# Side-chain swaps in a nanobody against bacterial ureidoglycolate hydrolase

Target, ureidoglycolate hydrolase: MNEQGNQSLTPISSDSPWLERCGTLLRPQNDPAVFGPADADLYFDADGRPRFYVMRIRRRPSVLKAMTRHHRVSQCLGSADAKPWWLAMAPSTESGCPPPASSIALIKFQPGEAIKLHPGTWHAGPFVREQSALFFNLELRTTNEDDHNSLALEHLLHLHLI

Starting nanobody (VHH): DVQLQESGGGSVQAGGSLTLSCTASGLVYRIFYTGWYRQAPGKERELIATILSDGRIKYKDSVQGRFIITRDNTGDNTKSTVTLQMNRLKPEDTAVYYCNTVLDDRPRGTWGQGTRVTVSS

This is the structural model for those sequences.
Amino acid sequence: MNEQGNQSLTPISSDSPWLERCGTLLRPQNDPAVFGPADADLYFDADGRPRFYVMRIRRRPSVLKAMTRHHRVSQCLGSADAKPWWLAMAPSTESGCPPPASSIALIKFQPGEAIKLHPGTWHAGPFVREQSALFFNLELRTTNEDDHNSLALEHLLHLHLI
Amino acid sequence: DVQLQESGGGSVQAGGSLTLSCTASGLVYRIFYTGWYRQAPGKERELIATILSDGRIKYKDSVQGRFIITRDNTGDNTKSTVTLQMNRLKPEDTAVYYCNTVLDDRPRGTWGQGTRVTVSS
Repeated sequence: MNEQGNQSLTPISSDSPWLERCGTLLRPQNDPAVFGPADADLYFDADGRPRFYVMRIRRRPSVLKAMTRHHRVSQCLGSADAKPWWLAMAPSTESGCPPPASSIALIKFQPGEAIKLHPGTWHAGPFVREQSALFFNLELRTTNEDDHNSLALEHLLHLHLI
Repeated sequence: DVQLQESGGGSVQAGGSLTLSCTASGLVYRIFYTGWYRQAPGKERELIATILSDGRIKYKDSVQGRFIITRDNTGDNTKSTVTLQMNRLKPEDTAVYYCNTVLDDRPRGTWGQGTRVTVSS
């Protein structure tokens, strides 16, 4: 049944230690907490100019056909809504190599959680169950122009947004 | 994949102690972490204690200070035993406890069959 047929991903909790392979989870901290281990270290390429904006996404089919990565920034994503959201992620791979299906995780994030992606982390999404959703997105001004590497997966993966 | 054997568990009075054990064999050198989860009746499975291959340990607040996770590897690449010492047990700790061992190249890993722990008041 699981040999090269339809493959699917069920969610992994955002508190899984596996997430460290892909990024840094951010959870609410009480103001006025000081900088510490719960914070993400951000990377921006030396010549990169930051871009921070609110991204609207529409609900899309819950399938994964391709994944994308950025090398010049540690992109940050967080819901601007008070609803759960999902992101597919996999650790970085060698140049020209898509992530193996066995390394791909669908992560369910709780409301108020955000993610800092390590440079080179493969990702797809965000995915939501609502018809549209708002996300804070931190990247570079040029990320979508010169740092947008997408590769098709060998097999389509079905995503269970539960 | 690794093979897991869990042991321990059983029934104790509140305030008592129990020790759970999880022994992994096969691919031990590729283990990224071992975690203990628990699932109370009618609730979702929750992660309560983790030990990573680099030695870092993390506990959920509800068990911090009462539970102790440790690891003993035999021969670095044949067996790894992770132990959860559960002290000052409360009725709220009643659950099925699962060991989960995750390799560095995949997020799901291998789950034990579960070990029932019952704490009576």

The site on the target comprises helical residues P17, W18, E20 and R21, the preceding loop from T10 to S16, and a separate stretch from S102 to A105. Numbering is sequential along each chain and follows no antibody scheme.

All structures and outcomes here are computed predictions, not measurements. Each mutant is built on and compared with the parent, the best design so far.

## L52F/D105T

Binder L52, in CDR2, grazes target P17 and E20, while D105, in CDR3, brushes target W18, S102 and S103. The double mutant is predicted to outperform the starting design and becomes the parent.

F52 now rests against P17 and E20, whereas T105 remains peripheral. Elsewhere, binder K58 gains a salt bridge to E20, and binder R108 settles against target I12. The larger ring plausibly fills space beside the helix, but neither swap can be credited alone.

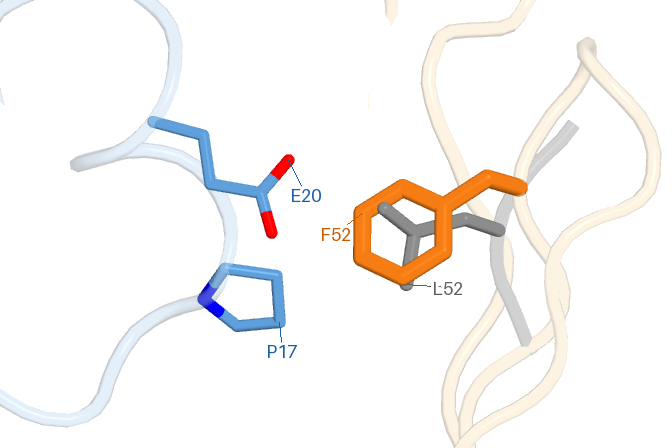
L52F beside target P17 and E20, with the old side chain gray, the new one orange and target residues blue. Here and below, any dashes link polar atoms that lie close in one sampled model; the text goes by what most predictions agree on, which may be fewer bonds.

## F52K

This swap puts lysine in place of the ring covering target P17 and E20. The mutant is a far weaker predicted binder than the parent, so F52 stays. No reliable pose emerges, perhaps because a flexible, charged chain replaces a broad nonpolar face poorly, even near a glutamate.

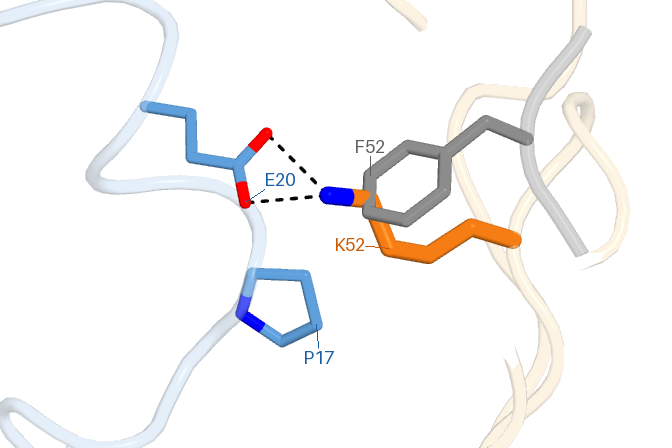
F52K with target P17 and E20.

## Y33L

Binder Y33, in CDR1, hydrogen-bonds to target S16 and lies against P17 and W18. With leucine there, modelled engagement improves, and the mutant becomes the parent.

L33 keeps only the P17 contact, so the hydrogen bond is evidently dispensable. A smaller side chain may let neighboring residues seat better, though the contacts alone do not explain the gain.

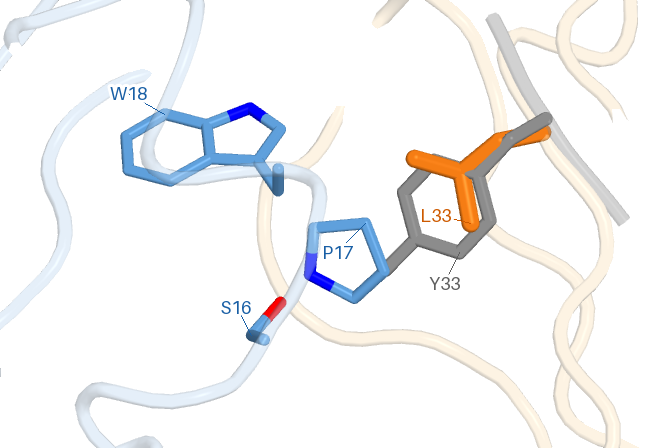
Y33L with target S16, P17 and W18.

## V28I

Binder V28, in CDR1, has no consistent contact with the target. There is reason to expect that isoleucine makes binding much weaker, and V28 is retained. I28 makes no lasting contact either, so the interface offers no explanation. The extra methyl group might disturb the loop's shape.

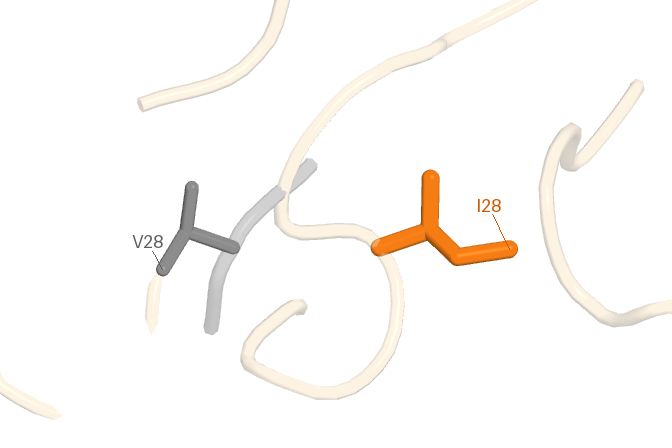
V28I, with the old binder laid onto the new pose and no target residue near enough to draw.

## P107I

Binder P107, in CDR3, nestles among target I12, W18, S103 and A105. The isoleucine mutant is predicted to bind far less strongly than the parent and is dropped. It cannot be placed with confidence. Proline's compact ring and restricted backbone probably fit CDR3 to this junction of target segments.

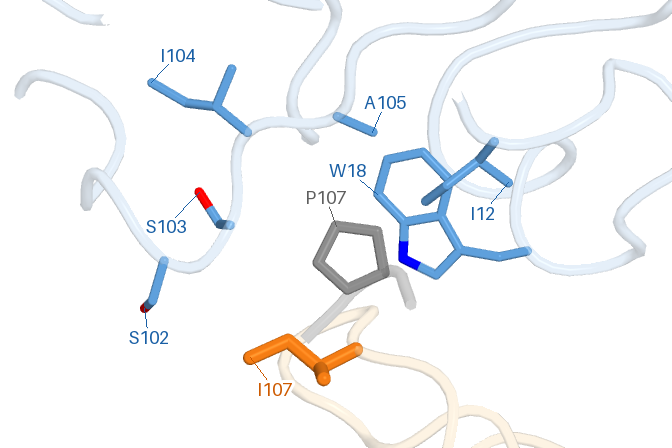
P107I laid onto the parent's pose, with target I12, W18 and S102 through A105.

## Y29S

Binder Y29, in CDR1, makes no persistent target contact. In the prediction, the serine mutant greatly underperforms the parent, which keeps Y29. S29 also lacks a steady partner on the target, leaving the loss unexplained. One possibility is that the aromatic ring supports the binder's own loop.

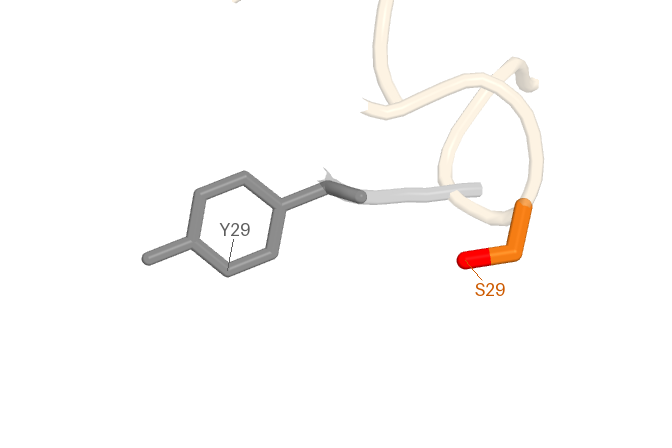
Y29S, with the old binder laid onto the new pose and no target residue within drawing range.

## R108D

Binder R108, in CDR3, hydrogen-bonds to the backbone of target T10 and P11, bonds to the T10 side chain and leans on I12. Aspartate gives a much weaker predicted binder, and the swap is discarded. The mutant has no dependable pose. Aspartate is short and cannot donate hydrogen bonds to backbone carbonyls, which likely costs the hold on this loop.

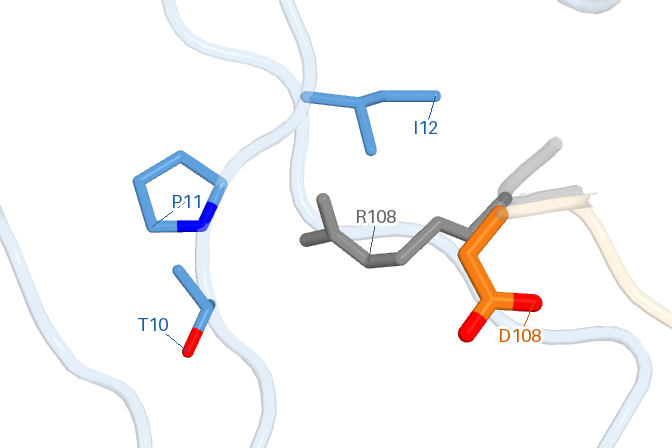
R108D with target T10, P11 and I12.

## R108S

Here the same arginine, spanning target T10 to I12, becomes a small, neutral serine. Computed engagement is reduced, so R108 remains.

S108 loses the hydrogen bonds and only skims I12. Both swaps at this position suggest that arginine's reach and donor groups matter, and the milder loss with serine suggests that negative charge adds a penalty.

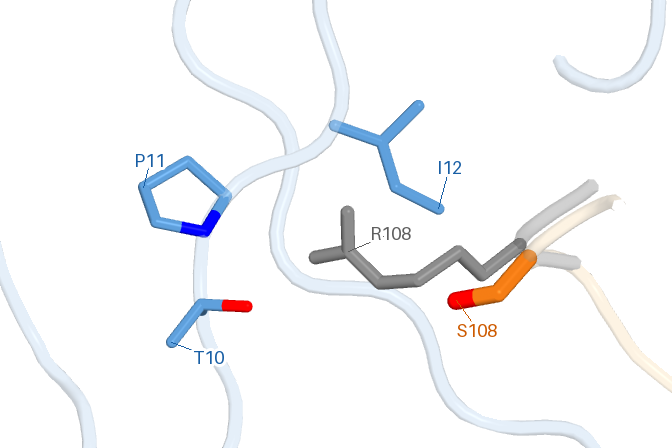
R108S with target T10, P11 and I12.

## F32Y

Binder F32, in CDR1, lies against target W18, E20 and R21. Tyrosine is expected to make binding stronger, and this swap is carried forward. Y32 preserves that packing and adds a hydrogen bond to E20. The hydroxyl is the only chemical difference, so the new bond is the likely source of the gain.

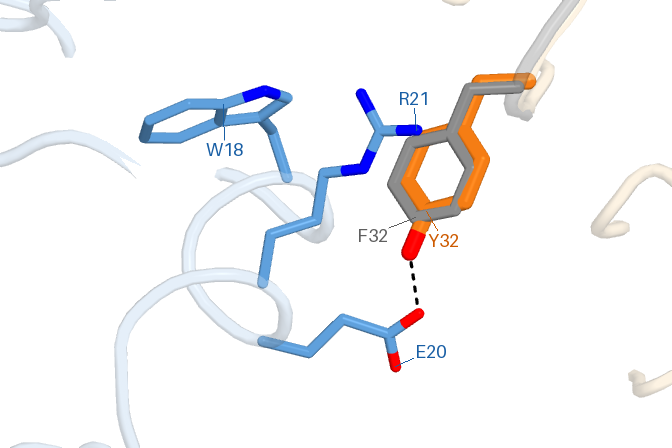
F32Y with target W18, E20 and R21.

## T105R

Binder T105 now makes only glancing contact with target S102. The arginine mutant is computed to bind much less strongly than the parent, and T105 stays. R105 merely brushes target S102 and S103, which does not account for so large a loss. Its bulk or charge may unsettle CDR3.

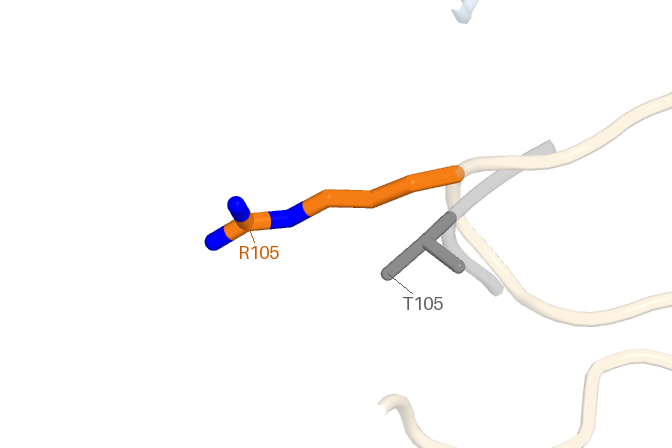
T105R, with no target residue close enough to draw.

## F52T

Threonine replaces the binder's ring over target P17 and E20. Predicted binding falls far short of the parent's, and the swap is not kept. No trustworthy pose is found. A short, polar side chain probably cannot cover the surface that phenylalanine does.

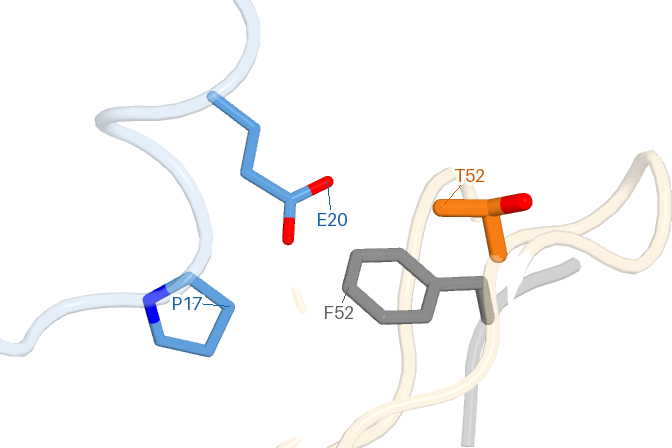
F52T with target P17 and E20.

## V102T/P107L

In the binder's CDR3, V102 lightly touches target W18, and P107 sits against W18, S103 and A105. The double mutant is a far weaker binder in the model, leaving the parent unchanged.

Its placement on the target is uncertain. Losing proline is a plausible cause given P107I, but the added polarity at position 102 may also contribute.

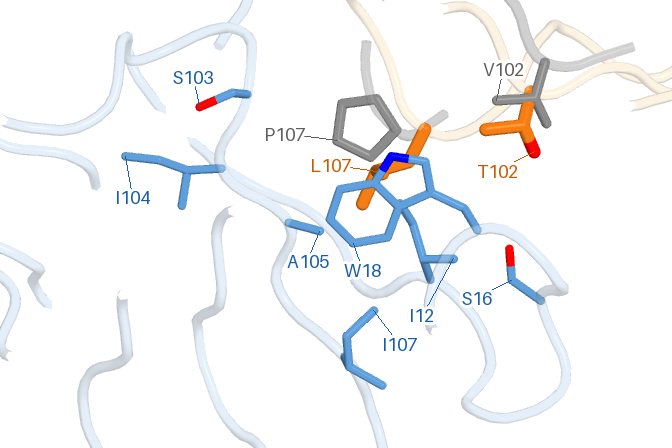
V102T/P107L laid onto the parent's pose, with the target's I12, S16, W18, S103, I104, A105 and I107.

## P107G

Glycine removes the binder ring that meets target W18, S103 and A105. Predicted engagement drops sharply, and P107 is retained. Again the pose is unresolved. With both larger and smaller replacements faring badly, proline's particular shape and rigidity seem to matter more than size alone.

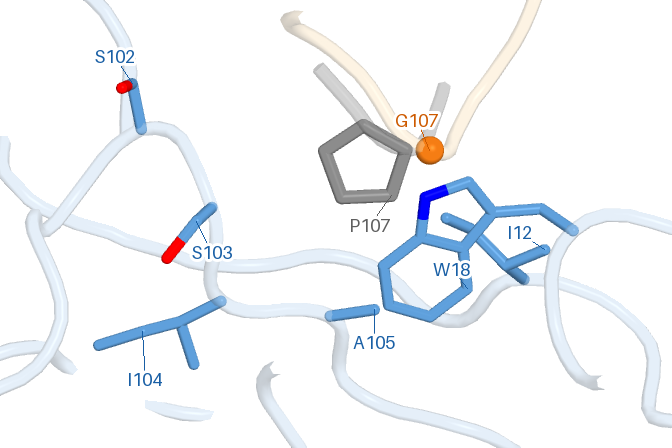
P107G laid onto the parent's pose, with target I12, W18 and S102 through A105.

## K58R/D104F

In this parent, K58 in CDR2 only grazes target E20, while D104 in CDR3 holds target R21 through a salt bridge and a backbone hydrogen bond. The pair of swaps is expected to weaken binding, and neither is kept.

R58 forms a salt bridge with E20. F104 keeps the backbone bond but loses the charge pairing with R21. The lost bridge may be worth more than the new one, though neither swap is tested alone.

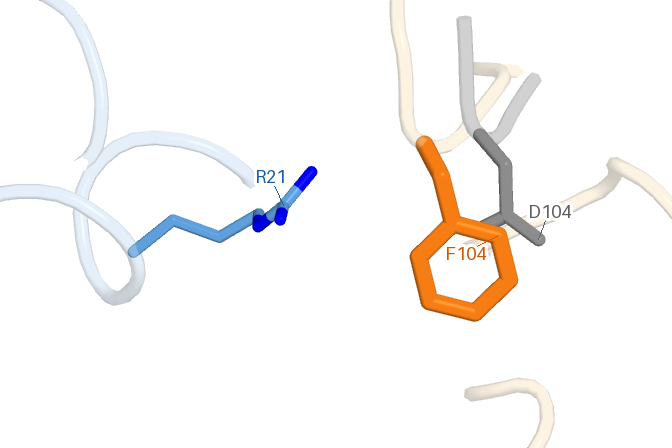
D104F with target R21.

## F52V

Valine puts a small nonpolar group where binder F52 meets target P17 and E20. The mutant is predicted to bind far less strongly than the parent, so F52 stays.

It yields no convincing pose, suggesting that nonpolar character alone is insufficient. Together with lysine, threonine and the light contact of the original leucine, this points to a need for both reach and a broad hydrophobic surface.

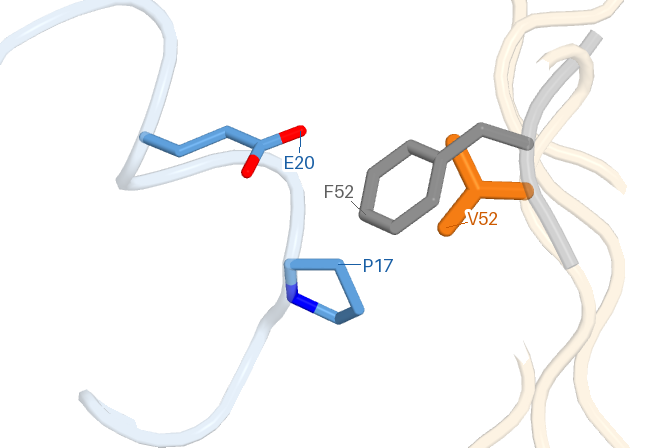
F52V with target P17 and E20.

## F32Y/Y33L/L52F/D105T

The best design overall carries these four swaps. It has a confidently modelled interface and is predicted to bind far better than the starting nanobody.

Final sequence: DVQLQESGGGSVQAGGSLTLSCTASGLVYRIYLTGWYRQAPGKERELIATIFSDGRIKYKDSVQGRFIITRDNTGDNTKSTVTLQMNRLKPEDTAVYYCNTVLDTRPRGTWGQGTRVTVSS

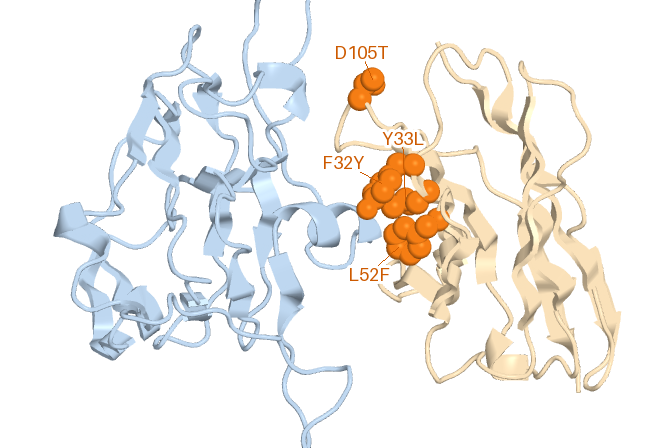
The whole final complex, with the target pale blue, the binder pale orange and side chains that differ from the start as orange spheres.

## What the target wants from a binder

The predictions favor nonpolar cover for target P17, supplied by binder L33, T50, F52 and framework residue L47. Position 52 does best with an aromatic ring, while position 33 prefers leucine to tyrosine.

Beside that patch, they favor polar partners for the helix's charges. Binder Y32 packs against the helix and hydrogen-bonds to target E20, binder R56 (never varied) forms a salt bridge with E20, and binder D104 pairs with target R21. Further along CDR3, they favor proline at 107 against target W18, S103 and A105, and arginine at 108 to reach the target's T10 to I12 loop.

The predictions argue against small residues or lysine at binder position 52, replacing P107, shortening R108 and, more tentatively, removing the charge at 104. Positions with little or no target contact also call for care, since V28I, Y29S and T105R each bring a large predicted loss.